Client: The target is a bacterial BrnT family toxin: MRITFDPTKRDKTLSERGLDFDDAALIFAGVTLEVEDTRKDYDEMRVICYGLLEGRMIVVGYTPRGADRHVFSMRKANEREQKRIAPLLKV

The starting nanobody, numbered sequentially along its chain, is: EVQLLESGGGEVQPGGSLRLSCAASGFTLSSYFMSWYRQAPGKQREWVSTIYYDGSTRYAESVKGRFTISRDNAKNTLYLQMSSLRAEDTAVYYCAKGRKGVFSNNPNLPEYWGQGTLVTVKP

The predicted pose of the binder on its target:
Amino acid sequence: MRITFDPTKRDKTLSERGLDFDDAALIFAGVTLEVEDTRKDYDEMRVICYGLLEGRMIVVGYTPRGADRHVFSMRKANEREQKRIAPLLKV
Amino acid sequence: EVQLLESGGGEVQPGGSLRLSCAASGFTLSSYFMSWYRQAPGKQREWVSTIYYDGSTRYAESVKGRFTISRDNAKNTLYLQMSSLRAEDTAVYYCAKGRKGVFSNNPNLPEYWGQGTLVTVKP
């Protein structure tokens, strides 16, 4: 699986949040829960992916591009998300 | 009533190919993330592949480059084309439907499962 992203946005997220878009591959390789983002009528499908990076719950925003994933957002899950989603990530 | 019926399993030699089908009824298949899972004897059920409703596809690393998920919306049928089969691919294969707009590779989350079709890759 290939990951793509805007390099400027990747560098900003890394600088401001300490999260590297390249590490999304590690998150995608684990157990995940993905939900289509229907809050707006976007030009293309947007997916919110919940997964784990070094034991922390991370939320990855991406757009599917065939077999590739274009990552546009990474952030830590907030406390409400962690409580709701953590049981769903246990296999 | 939602129903999923897998077919196309059988015995095959290593390196061989099979095409699995999953006939869906009671819902429009293309409106959901649709998945294949498999379960080898004594193992946990594991995710194999998913097709998103925009046609995007995802594969488990163990099958990438060998398996192809596809669908025929007119027949409301999901497919898994398997090639370069190995002994480790021996399992019962299931198609699965989750809630609309939701996908997980956690085998505990799909709402509906088919009965399964057995694939045996002989030594």

Consultant: Every structure and outcome here is a computed prediction, unconfirmed by experiment.

Client: Is the nanobody predicted to bind worse after F103M in CDR3?

Consultant: Yes, worse, so the starting sequence remains the template, our best design so far. Both residues rest against target E34 and share a backbone hydrogen bond with it, so the contacts don't explain the drop.

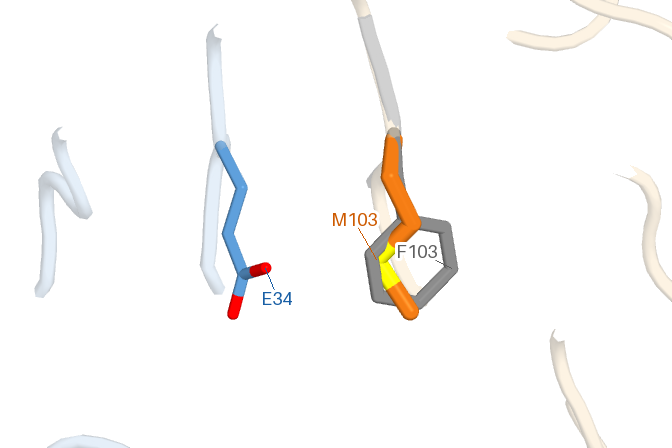
F103M beside target E34, with the old side chain gray, the new one orange and the target blue. These views use one predicted model apiece and draw its polar contacts as dashes; some don't hold up in repeat predictions, and the text doesn't count them.

Client: Does D54N+S56R in CDR2 bring stronger predicted binding?

Consultant: No, it weakens sharply. In the template, D54 lies against target M45 and S56 grazes target P64, R65 and G66. The candidate has no reliable pose, and this pair alone can't show which substitution is responsible.

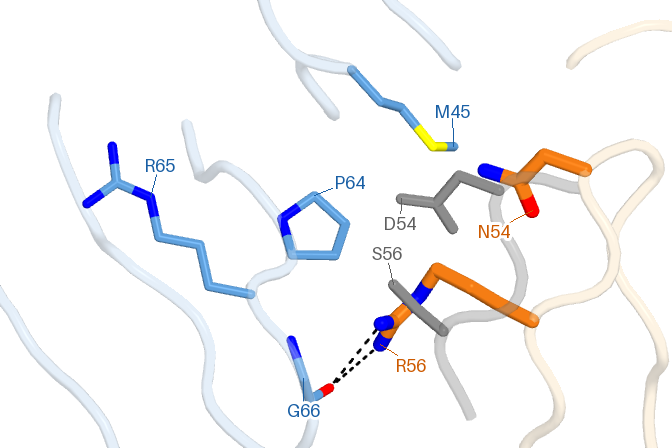
D54N+S56R with target M45, P64, R65 and G66.

Client: Is F103T a predicted upgrade or downgrade?

Consultant: A large upgrade, and it becomes the template. Threonine keeps the same contacts with target E34. Binder F33 and S56 gain packing against target E36 and G66 respectively, while binder Y52 loses it against target P64. A beta-branched side chain may favor the extended backbone that pairs with this target strand.

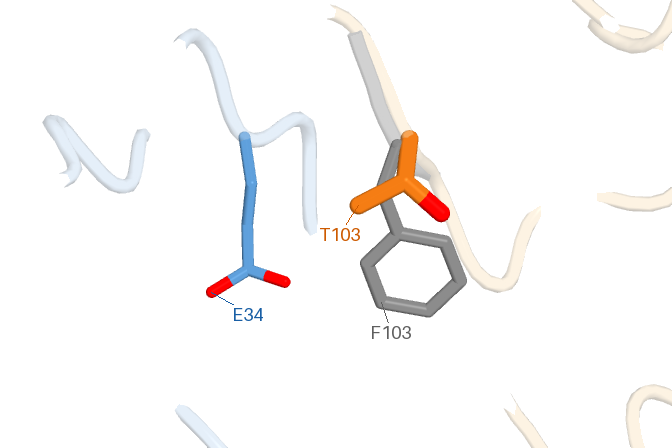
F103T beside target E34.

Client: Could D54N alone boost binding?

Consultant: Yes, predicted binding improves, and N54 joins the template. It still touches target M45 and adds a hydrogen bond to the target's P64 backbone, plausibly because asparagine can donate where aspartate cannot. Binder Y52 regains P64 and binder S56 bonds to the target's G66 backbone, though binder R58 loses a salt bridge to target E34. This points to S56R as the likely problem in the earlier pair.

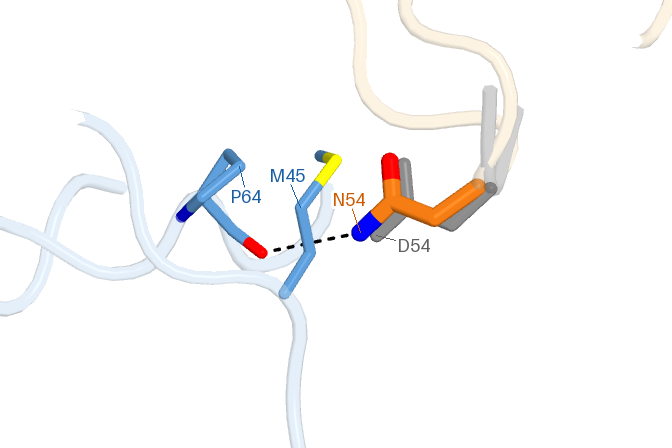
D54N with target M45 and P64.

Client: What is the expected outcome of N54E+G101Y?

Consultant: Binding is likely much impaired, with no dependable pose. The candidate replaces both the amide that bonds to target P64 and the CDR3 glycine whose backbone pairs with target E36. Either could be responsible.

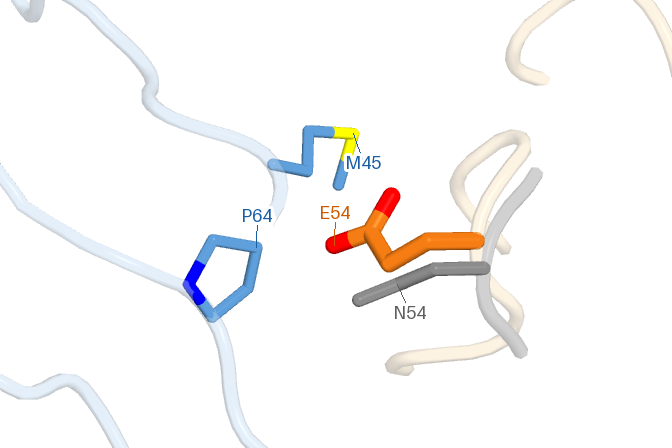
N54E laid onto the template's pose, with target M45 and P64.

Client: Should T103M go into affinity maturation?

Consultant: No, it is predicted to undermine binding. The backbone bond and packing with target E34 persist, so the contacts offer no explanation, though methionine's weaker preference for strands would fit.

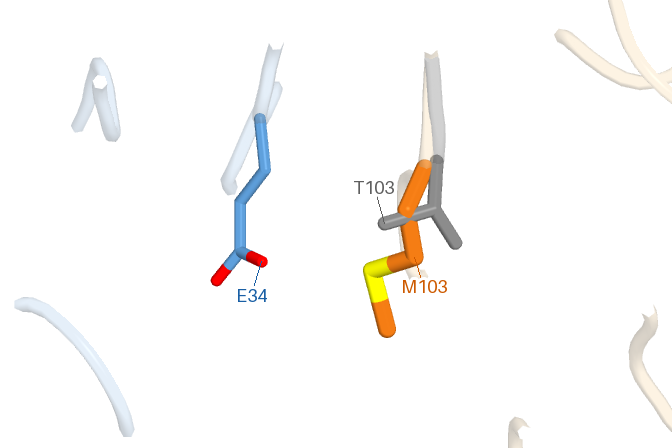
T103M beside target E34.

Client: Is the binder expected to be worse after L109D in CDR3?

Consultant: Yes, far worse. Leucine rests against L88 on a target helix, whereas aspartate only brushes target L33. Binder S104 also loses its bond to the target's T32 backbone. A charge probably suits this hydrophobic patch poorly.

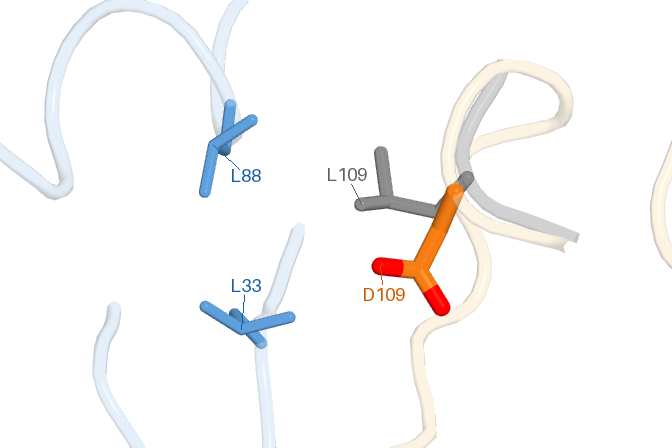
L109D with target L33 and L88.

Client: Does V102D in CDR3 give stronger modelled binding?

Consultant: No, it weakens greatly. Valine only skims target L33, E34 and V35, yet with aspartate no convincing pose emerges. An acid may be repelled by this strand, which carries E34 and E36.

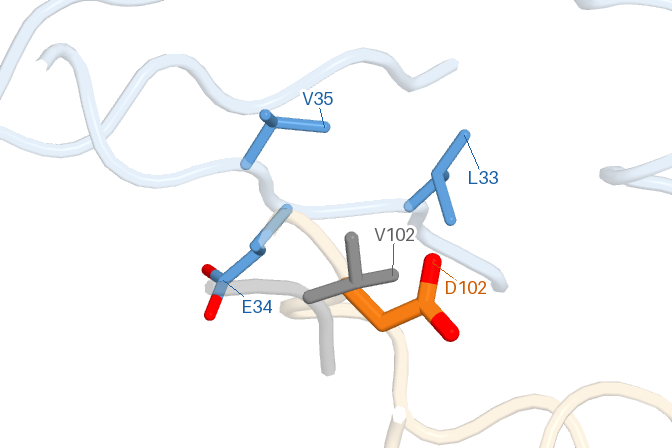
V102D laid onto the template's pose, with target L33, E34 and V35.

Client: Is V102E an upgrade or a downgrade?

Consultant: A large predicted downgrade, again without a settled pose. A longer acid is no answer to losing valine's light contacts, which suggests that charge matters more than reach.

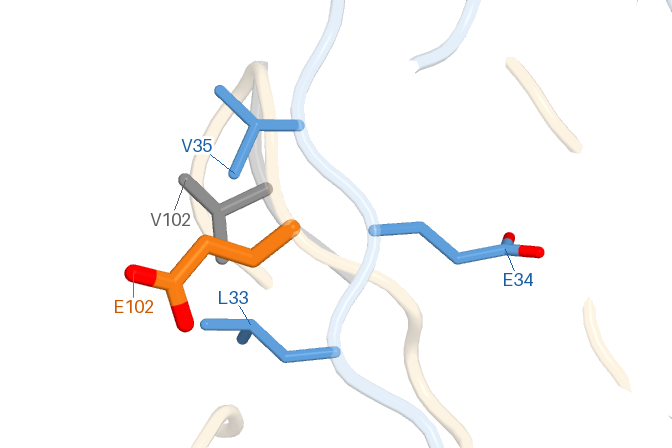
V102E laid onto the template's pose, with target L33, E34 and V35.

Client: Could N106S in CDR3 boost binding?

Consultant: No, predicted binding falls steeply. Asparagine hydrogen-bonds to the backbone of target L88 and K90, while serine makes no lasting contact. It is probably too short to bridge the gap.

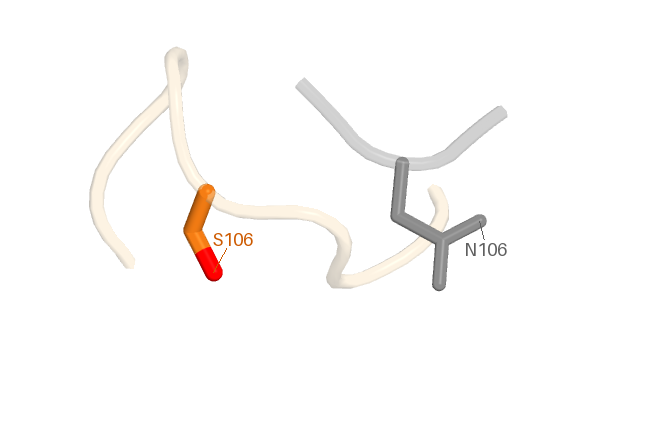
N106S with the old binder laid onto the new pose and no target residue near enough to draw.

Client: What outcome is expected for R58E in CDR2?

Consultant: Likely severe impairment, with no trustworthy pose. Arginine lies against target M1 and R69 and bonds to the target's F28 backbone. Reversing its charge might seem attractive beside the positive R69, but glutamate may forfeit those contacts and repel target E34.

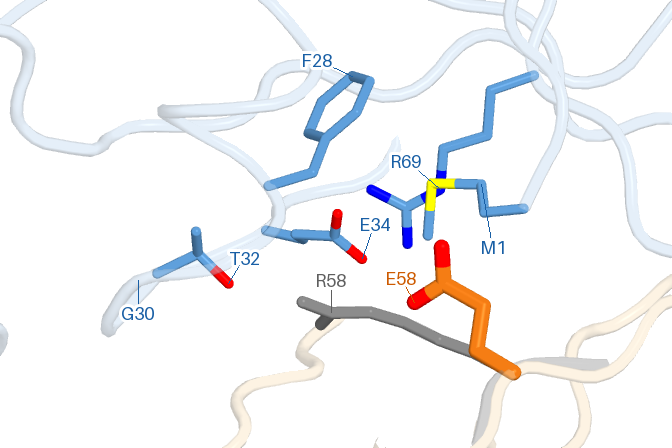
R58E laid onto the template's pose, with target residues including M1, F28, E34 and R69.

Client: Should S104G in CDR3 be carried into affinity maturation?

Consultant: No, modelled binding declines. Serine bonds to the target's T32 backbone and sits against target L33, whereas glycine only grazes target T32 and E34. Binder L109 picks up L33, but binder N106 loses its bond to target K90. The serine may help hold the loop in place.

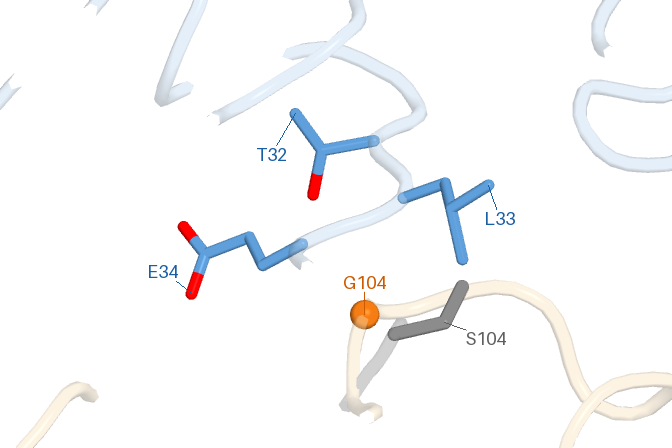
S104G with target T32, L33 and E34.

Client: Does G101L leave a worse binder than the template?

Consultant: Yes, far worse by prediction, and its placement is uncertain. Glycine pairs backbone to backbone with target E36, an approach that may leave no room for a bulky side chain.

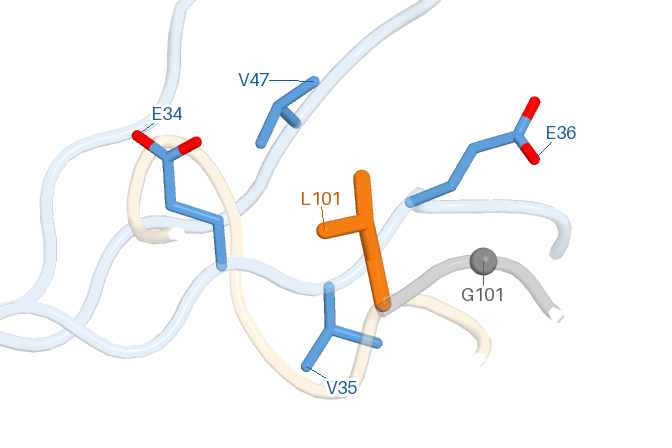
G101L laid onto the template's pose, with target E34, V35, E36 and V47.

Client: Does N106A strengthen predicted binding?

Consultant: No, it weakens drastically, with no reliable pose. Alanine lacks the amide that can reach the backbone of target L88 and K90. Together with serine's result, this suggests that those bonds anchor the loop.

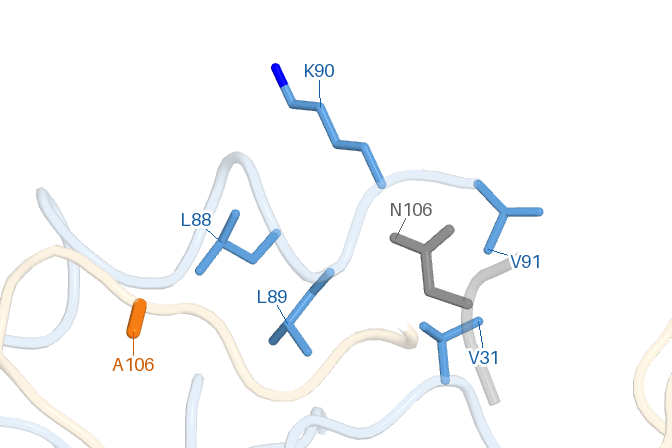
N106A laid onto the template's pose, with target V31 and L88 through V91.

Client: Is Y53L+R58F in CDR2 an upgrade or a downgrade?

Consultant: A predicted upgrade, and both enter the template. L53 keeps tyrosine's contact with target M45 but gives up its hydrogen bond and packing with target E36. F58 loses the bond to target F28, retains target M1 and R69, and adds target P64, A67 and D68. A neutral ring may cover this surface better while relieving repulsion from R69, but neither substitution is tested alone.

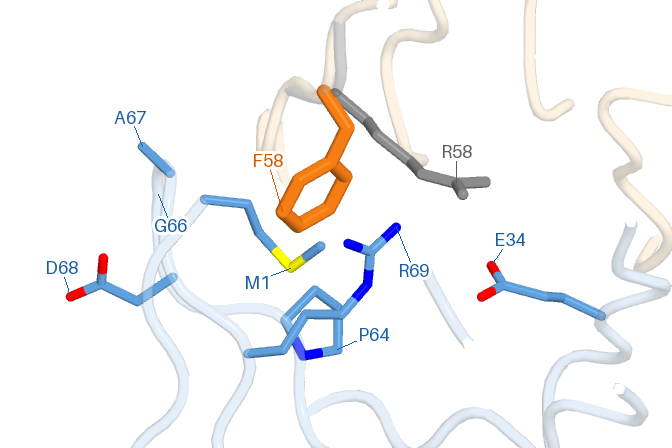
R58F with target residues including M1, P64, A67, D68 and R69.

Client: Could F33V in CDR1 boost binding?

Consultant: No, it is expected to reduce binding heavily. Phenylalanine lies against target E36 and M45, while the valine candidate finds no dependable pose. The smaller side chain probably cannot span both.

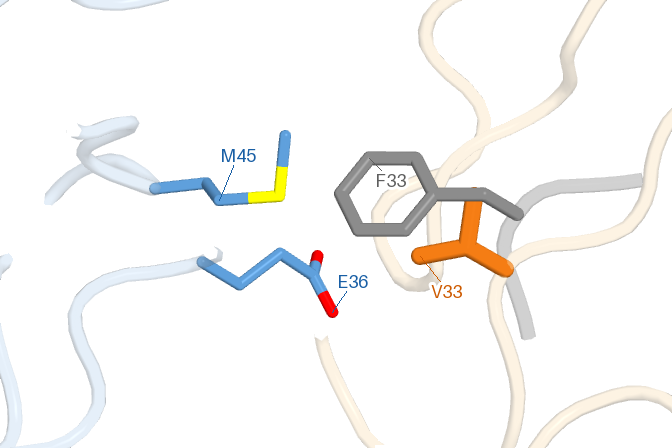
F33V with target E36 and M45.

Client: What is the expected result of T57L+G101I?

Consultant: Likely much weaker binding, without a convincing pose. In the template, T57 in CDR2 and G101 form backbone bonds with target G66 and E36 respectively. Crowding at 101 would fit the G101L result, but the share due to T57L is unknown.

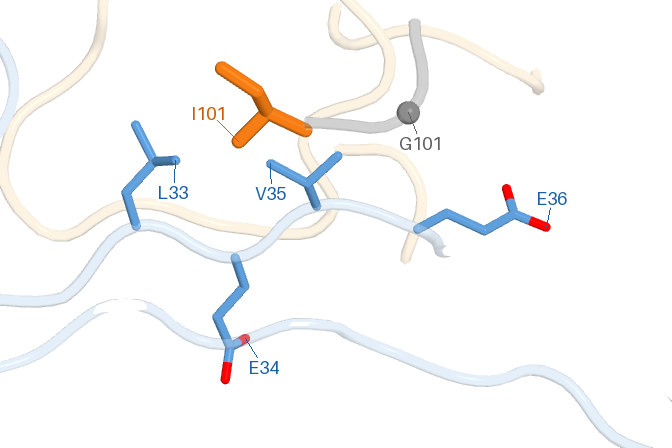
G101I with target L33, E34, V35 and E36.

Client: Which candidate ranks highest overall?

Consultant: The one carrying Y53L+D54N+R58F+F103T, which has a confidently modelled interface and is predicted to bind far better than the start. Its sequence is: EVQLLESGGGEVQPGGSLRLSCAASGFTLSSYFMSWYRQAPGKQREWVSTIYLNGSTFYAESVKGRFTISRDNAKNTLYLQMSSLRAEDTAVYYCAKGRKGVTSNNPNLPEYWGQGTLVTVKP

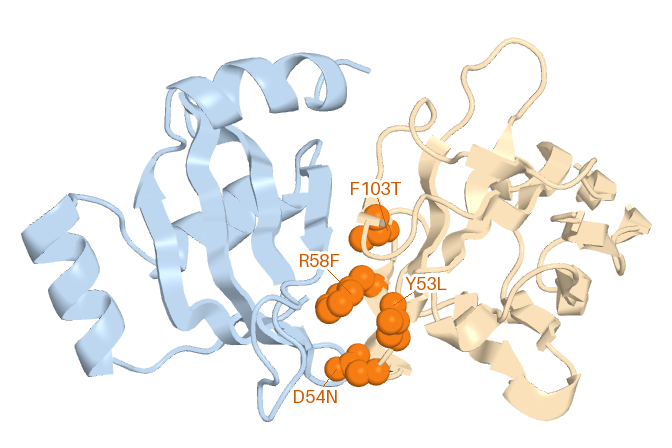
The whole final complex, with the target pale blue, the binder pale orange and the side chains that differ from the start as orange spheres.

Client: What does this target want from a binder?

Consultant: The predictions favor a CDR3 that pairs with the target's strand at E34 and E36, using glycine at 101, valine rather than an acid at 102 and threonine at 103. Polar S104, N105 and N106 then bond to the target's backbone, while nonpolar P107 and L109 cover target V91 and L88.

Elsewhere, they favor aromatic F33 against target M45, a neutral amide at 54 and, as a pair, hydrophobic L53 and F58. Binder Y52 hydrogen-bonds to target E34, Y62 and R69, though its role, like those of N105 and P107, rests on contacts alone.

In the binder, they disfavor acids at 58, 102 and 109, bulk at 101, methionine at 103, smaller side chains at 33, 104 and 106, and probably arginine at 56.